The target was ribonuclease VapC from Brachybacterium nesterenkovii. Its site was mostly helical, with exposed nonpolar side chains flanked by arginines and a short loop.

Target sequence: MTAPTDLAVLDASIVIAAQNPAEPLHDRVLSLLDEAAGLPWILHPLTHTELLVLPARAGGADAVARYQGLLTELGIEAAEPDGPADLHRREARVELAELRARTGLKLPDAAVLHLAVGTGALLLTLDERLARAARDEGVEVLGF

Starting nanobody: EVQLVESGGGLVQAGGSLRLSCVASGIDYDLDYIAWYRQPPGNERDWVATILGIVLLYADSVKGRFTVSRDNAKNTLYLQMNSLEPEDTATYYCWDFLRDIWGQGTLVTVSS

Modelled complex:
Amino acid sequence: MTAPTDLAVLDASIVIAAQNPAEPLHDRVLSLLDEAAGLPWILHPLTHTELLVLPARAGGADAVARYQGLLTELGIEAAEPDGPADLHRREARVELAELRARTGLKLPDAAVLHLAVGTGALLLTLDERLARAARDEGVEVLGF
Amino acid sequence: EVQLVESGGGLVQAGGSLRLSCVASGIDYDLDYIAWYRQPPGNERDWVATILGIVLLYADSVKGRFTVSRDNAKNTLYLQMNSLEPEDTATYYCWDFLRDIWGQGTLVTVSS
Repeated sequence: MTAPTDLAVLDASIVIAAQNPAEPLHDRVLSLLDEAAGLPWILHPLTHTELLVLPARAGGADAVARYQGLLTELGIEAAEPDGPADLHRREARVELAELRARTGLKLPDAAVLHLAVGTGALLLTLDERLARAARDEGVEVLGF
Repeated sequence: EVQLVESGGGLVQAGGSLRLSCVASGIDYDLDYIAWYRQPPGNERDWVATILGIVLLYADSVKGRFTVSRDNAKNTLYLQMNSLEPEDTATYYCWDFLRDIWGQGTLVTVSS
């Protein structure tokens, strides 16, 4: 029995699809976000970084700052420093390496899963491989 | 290849309004990842606004005065510019930043 879920980890696919009505799964993602609306939404630092790439390309530091402000207004926060995702900790790096080795996930996806495992979070993702790996690790998933 | 064409520029008095258009020529072209930039005479291009799907980002200098909207049926993006100031004088460009396609620009001159 996992601990009660009290926060949600979003991967980049969820946020990107929510932002763009042309994404095939846009409406699906809005429904998933509504299911998780009562929880705090957090991002792995690598996920946060990925989401800033397009704003940075489009309008540099100023556009990045505006986009970060929007995420904050929507209640989407990066994971806390010194938490389970803090890769300055040797133990966290070992845990992440082991997770990647047994799941076969690419490092960014393994990092997202590592955060969800460490926090006991609900994981929202549109990535079928990540969703399957998360369930195998005992993580509750919304999405695929 | 798809081309972007801006129009709607012209001379306007301070305090006035102007609406620019950015039209994508070609087949069903999604205007989901477009930025507006402007280049004042003798200066570098400045970021004005960006569309990221439904997310709209505005530079501080235009926030509250400029609004971006789009009409997918016409493959057109609009920049509504209100409360124009002489400092808004520039050539305005739309930019598809995923495909790296720039329009040719449309000149806006705001007289005092």

The structures, and whether each swap helped or hurt binding, were computed and never checked by experiment. Numbering runs sequentially along each chain, without an antibody scheme.

In the starting model, the nanobody's CDR2 lay across target Q19, P55 and Y67, while CDR1 reached target N20 and CDR3 covered target L54, R57 and A58. Framework residue D60 formed a salt bridge with target R66.

## Round 1: position 57

The first swap was L to I at position 57 in CDR2, where leucine rested against target R66 and Y67. It was computed to be unfavorable, so the starting design remained the running best. Isoleucine touched target A63 instead, suggesting that branching nearer the backbone redirected the side chain in this setting.

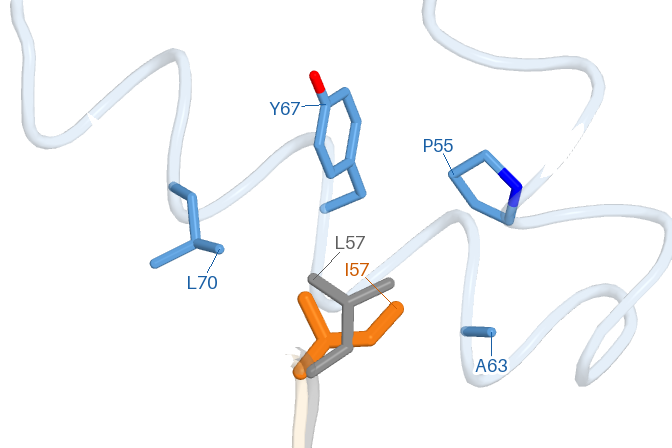
L to I at position 57 near target A63 and Y67, with the old side chain (gray) overlaid on the new pose, the new one orange and target residues blue. The close-ups each come from a single predicted structure, whose polar contacts are dashed; only those that persist from model to model count as bonds in the text.

## Round 2: position 52

L to H at position 52 replaced a CDR2 leucine touching target P55 and Y67. The computed effect was strongly unfavorable. No reliable complex emerged, but a polar ring plausibly suited this nonpolar patch poorly.

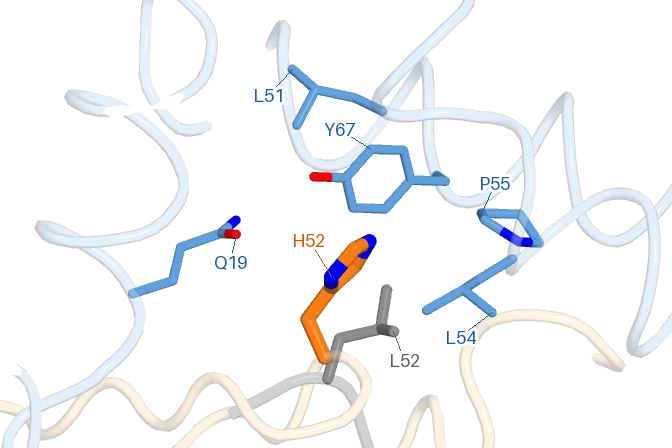
L to H at position 52, with target P55 and Y67.

## Round 3: position 53

G to N at position 53 added a side chain where CDR2 only grazed target Q19 and N20. This was computed to be unfavorable. Asparagine hydrogen-bonded to target N20 and the Q19 backbone, but binder Y33 lost its bond to N20. The new bonds may not have repaid that loss and the cost of shedding water.

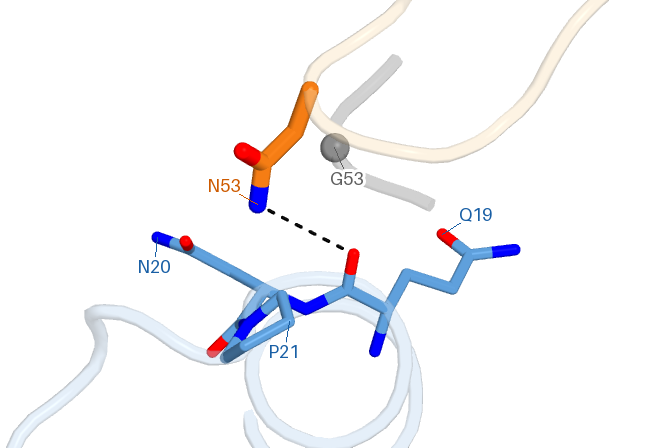
G to N at position 53, beside target Q19 and N20.

## Round 4: positions 50 and 52

T to S at position 50 came with L to Y at position 52, both in CDR2. Threonine had touched target A58, and leucine target P55 and Y67. The pair was computed to be very unfavorable, and the binder could not be placed confidently. Serine's missing methyl or tyrosine's bulk could have been responsible.

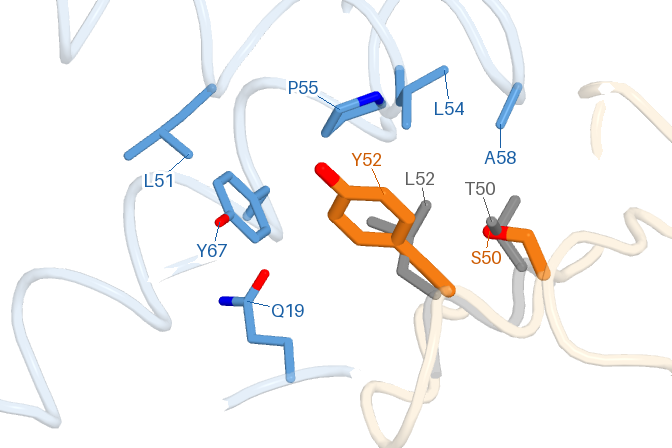
T to S at position 50 and L to Y at position 52, near target P55, A58 and Y67.

## Round 5: positions 50 and 52

The same residues, facing target A58, P55 and Y67, underwent T to I at position 50 and L to I at position 52. Computed to be favorable, this became the running best.

Binder I50 kept the contact with target A58, I52 met target L54 and P55, and framework W47 gained a hydrogen bond to the target G59 backbone. Replacing a hydroxyl with hydrocarbon beside an alanine may have helped, though neither swap was tested alone.

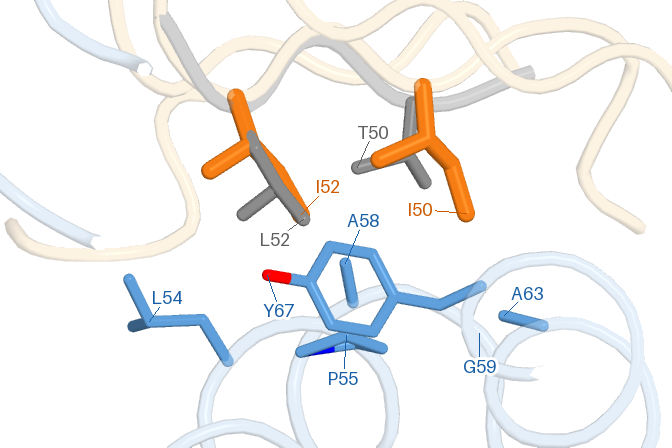
T to I at position 50 and L to I at position 52, with target L54, P55 and A58.

## Round 6: positions 32 and 97

D to F at position 32 changed a CDR1 residue skimming target N20 and A22. Alongside it, F to W at position 97 changed a CDR3 residue that covered target L54 and A58 and hydrogen-bonded through its backbone to target R57. The computed result was neutral, and neither was kept.

F32 reached target P21 and A22, and W97 covered target L54, R57 and A58. Contacts lost by binder Y33 and V55 may have offset any gain.

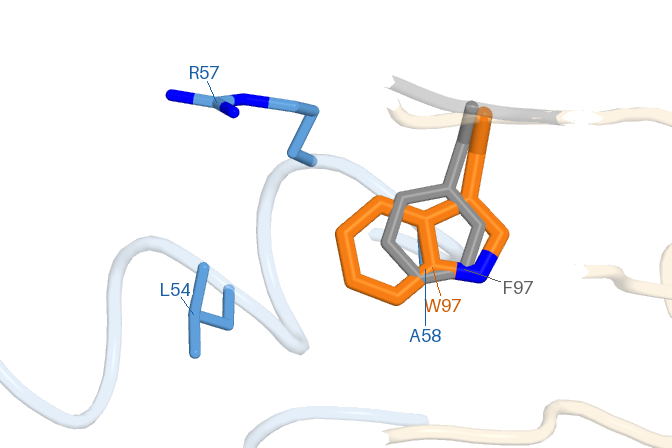
F to W at position 97, with target L54, R57 and A58.

## Round 7: position 97

F to L at position 97 put an aliphatic side chain where the ring had met target L54 and A58. It was computed to be strongly unfavorable and gave no trustworthy binding geometry. Hydrophobicity alone apparently could not replace a broad, flat ring.

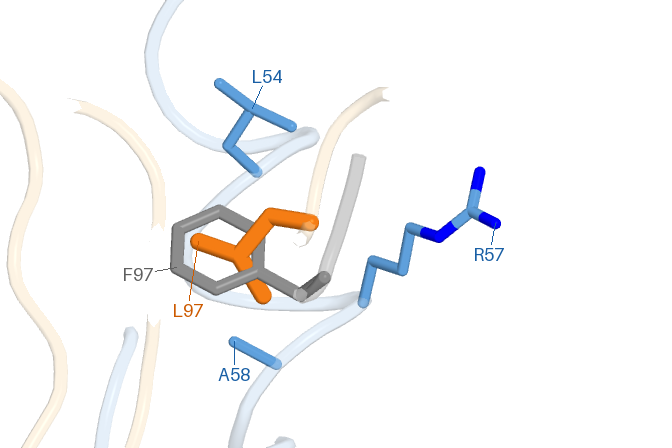
F to L at position 97, near target L54 and A58.

## Round 8: positions 55 and 97

This round combined V to P at position 55, a CDR2 contact with target Q19 and Y67, and F to R at position 97, over target L54 and A58. The prediction was very unfavorable, with the binder's placement uncertain. Proline may have distorted CDR2, or arginine may have brought charge onto a nonpolar surface.

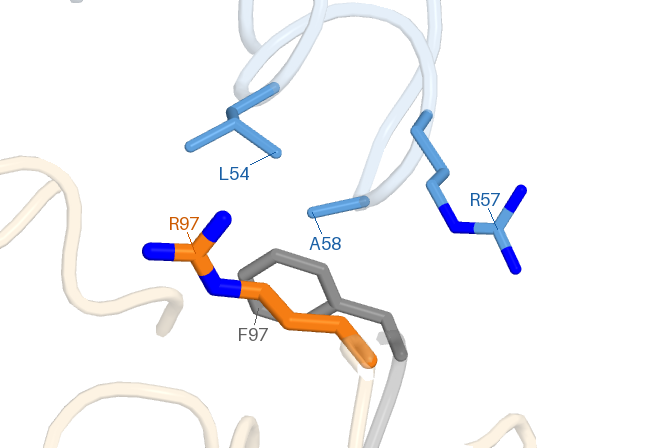
F to R at position 97, overlaid on the earlier pose beside target L54, R57 and A58.

## Round 9: position 97

F to S at position 97 exchanged the ring on target L54 and A58 for a small polar group. Its effect was computed to be highly unfavorable. There was no dependable model to inspect, but serine probably left that surface uncovered.

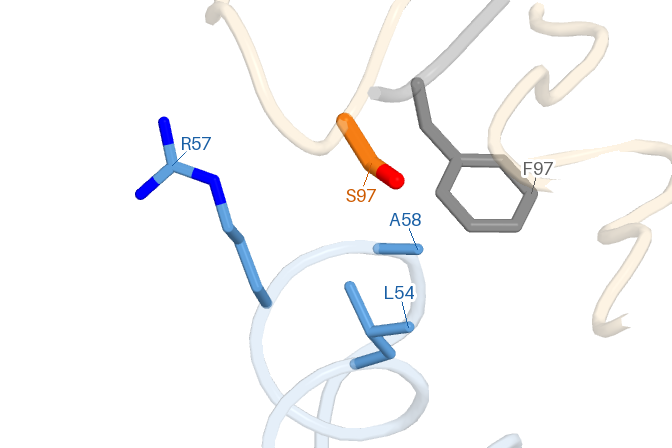
F to S at position 97, beside target L54 and A58.

## Round 10: positions 52 and 57

I to L at position 52 was paired with L to I at position 57. Binder I52 had touched target L54 and P55, and binder L57 target A63, R66 and Y67. Predicted binding was essentially unchanged, so the running best stood.

L52 added target Y67 while I57 gave up target A63, perhaps an even trade. Isoleucine's contacts differed from those in round 1, suggesting that its fit depended on its neighbors.

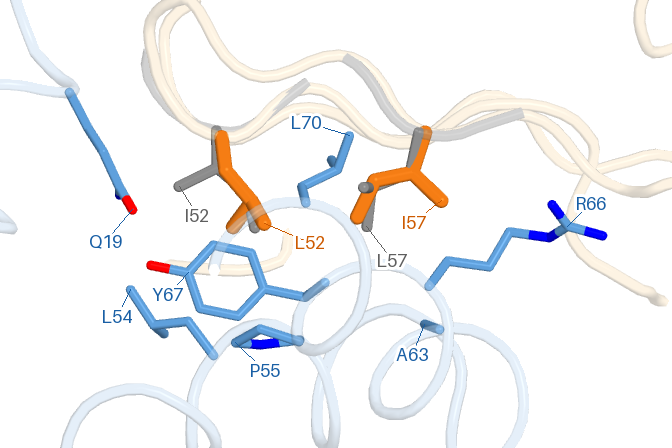
I to L at position 52 and L to I at position 57, with target P55, A63 and Y67.

## Round 11: position 55

V to F at position 55 replaced the valine against target Q19 and Y67. The swap was computed to be favorable and joined the running best. The ring left Q19 and spanned target Y67, L70 and L74, probably burying hydrophobic surface beyond valine's reach. Binder I52 also traded target L54 for Y67, while binder L98 picked up L54.

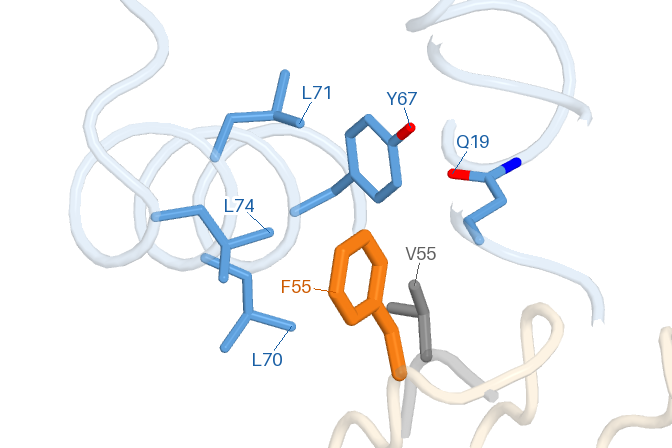
V to F at position 55, with target Y67, L70 and L74.

## Round 12: positions 50 and 100

I to S at position 50, which sat against target A58, accompanied D to Q at position 100, a CDR3 site just brushing target R57. Together they were computed to be strongly unfavorable. Q100 settled against target R57, but S50 hardly reached target A58, and binder W47 lost its bond to target G59. Poorer packing around A58 was a plausible cause, although the swaps were not separated.

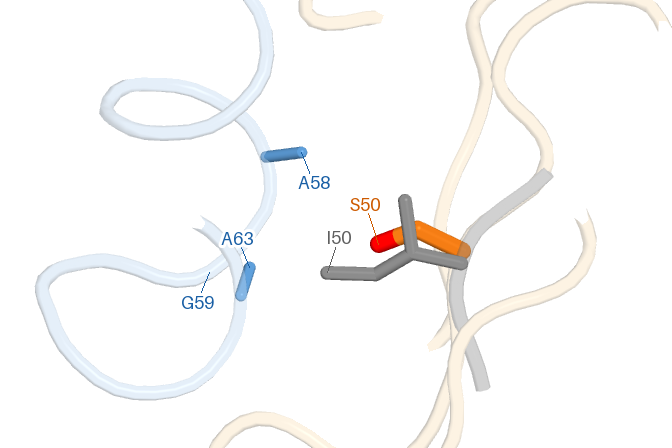
I to S at position 50, near target A58 and G59.

## Round 13: positions 33 and 59

Y to W at position 33 in CDR1 came with A to V at position 59 in CDR2. Tyrosine had touched target L54 and hydrogen-bonded to target N20, while alanine grazed target R66. The computed outcome was very unfavorable.

W33 kept the packing without the hydrogen bond, V59 remained peripheral, and binder D32 and L98 lost contacts. Tyrosine's hydroxyl may have mattered, but an effect of valine could not be excluded.

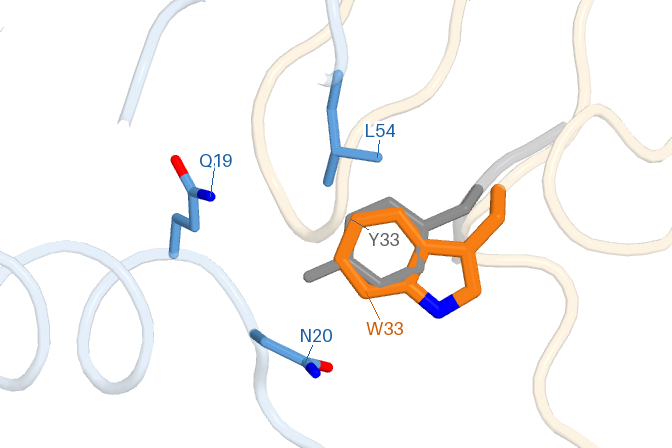
Y to W at position 33, with target N20 and L54.

## Round 14: position 98

L to K at position 98 changed a CDR3 leucine lying against target L54. This was computed to be favorable and was carried forward. Lysine still touched L54, presumably through its hydrocarbon stem, and its charged tip may have suited an exposed edge. Binder Y33 gained a hydrogen bond to target Q19 while W47 lost one to target G59, so the contacts offered no clear explanation.

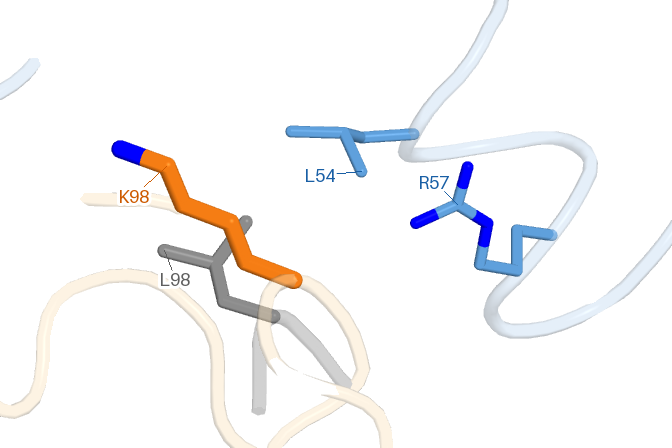
L to K at position 98, beside target L54 and R57.

## Round 15: positions 32 and 58

D to S at position 32, next to target N20, was combined with Y to F at position 58 in CDR2, whose backbone bonded to target R66. The pair was computed to be neutral and was not retained. S32 gained a hydrogen bond to target N20 as binder Y33 lost its bonds to Q19 and N20, possibly compensating in part. F58 kept the backbone bond, which needed no hydroxyl.

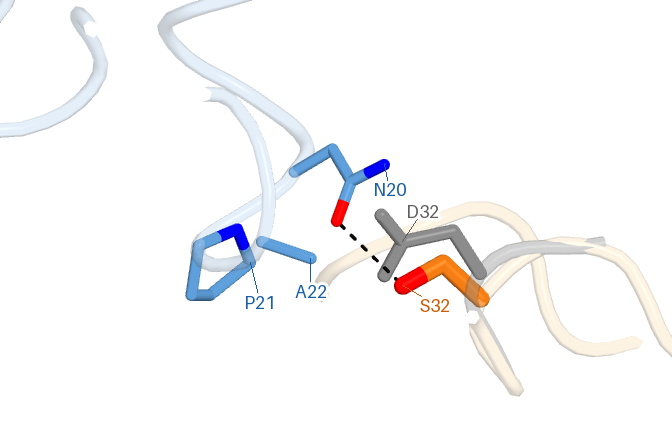
D to S at position 32, near target N20, P21 and A22.

## Round 16: positions 55 and 97

F to L at position 55 and F to H at position 97 replaced two rings, the first on target Y67, L70 and L74, the second on target L54 and A58. The combination was computed to be highly unfavorable, with no convincing bound arrangement. Leucine's shorter reach, histidine's polarity or both may have contributed.

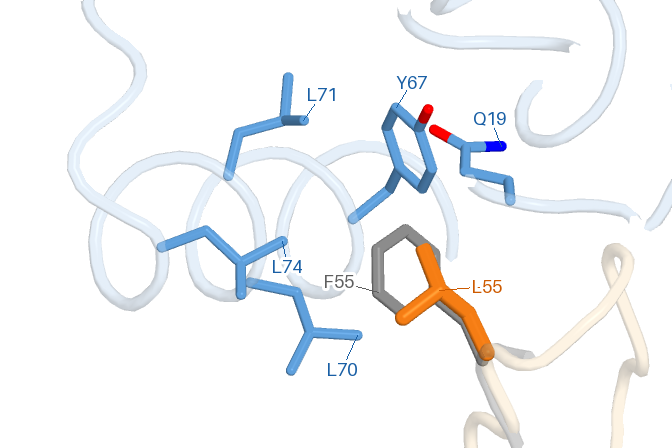
F to L at position 55, with target Y67, L70 and L74.

## Round 17: position 52

I to N at position 52 placed an amide where isoleucine met target Q19, P55 and Y67. The computed change was strongly unfavorable, and the complex could not be modelled reliably. Because the residues are similar in size, buried polarity was the likelier problem.

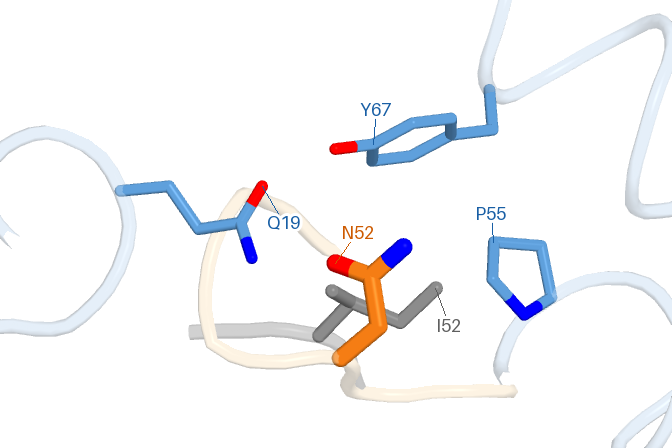
I to N at position 52, overlaid on the earlier pose near target Q19, P55 and Y67.

## Round 18: position 55

F to I at position 55 exchanged the ring spanning target Y67, L70 and L74 for a branched side chain. It was computed to be unfavorable. Isoleucine held only Y67, supporting the idea that reaching the target's leucines mattered.

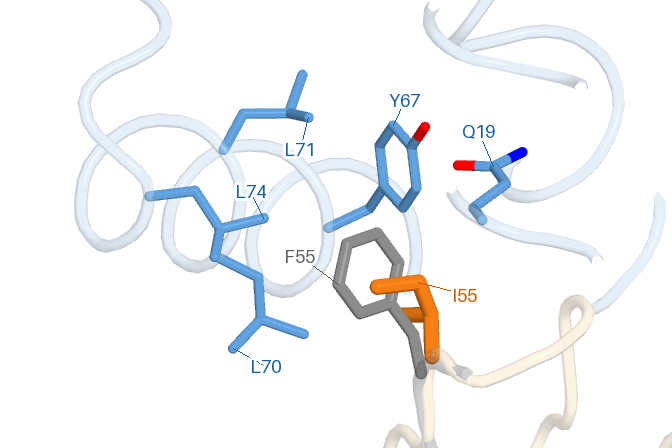
F to I at position 55, beside target Y67, L70 and L74.

## The final design

The overall best came from round 14: EVQLVESGGGLVQAGGSLRLSCVASGIDYDLDYIAWYRQPPGNERDWVAIIIGIFLLYADSVKGRFTVSRDNAKNTLYLQMNSLEPEDTATYYCWDFKRDIWGQGTLVTVSS

It carried T to I at position 50, L to I at position 52, V to F at position 55 and L to K at position 98. Its interface was confidently modelled, and its predicted binding was far more favorable than the starting design's.

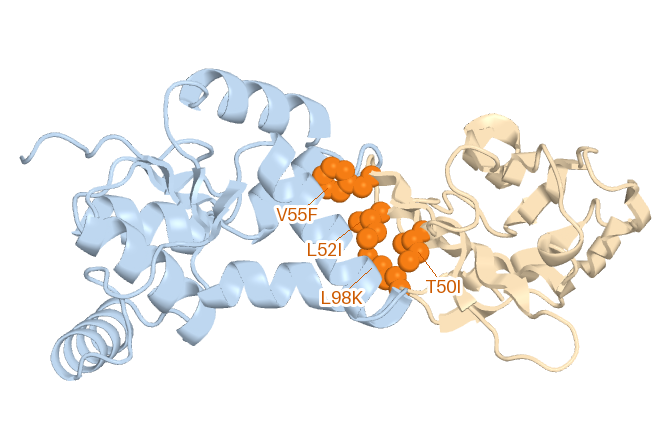
The final complex, with the target pale blue, the binder pale orange and the changed side chains as orange spheres.

The predictions favored a nonpolar core on the binder: isoleucine at 50 against target A58, isoleucine or perhaps leucine at 52 against target P55, and phenylalanine at 55 reaching target L70 and L74. Position 97 called for a large hydrophobic ring over target L54 and A58. Around that core, the favored design had lysine at 98 and kept Y33 near target N20 and D60 paired with target R66.

The predictions argued against polar residues at 52, asparagine at 53, smaller side chains at 55, and leucine or serine at 97, and gave no reason to replace leucine at 57. Serine at 50 and tryptophan at 33 also looked worth avoiding, though both were tried only alongside other swaps.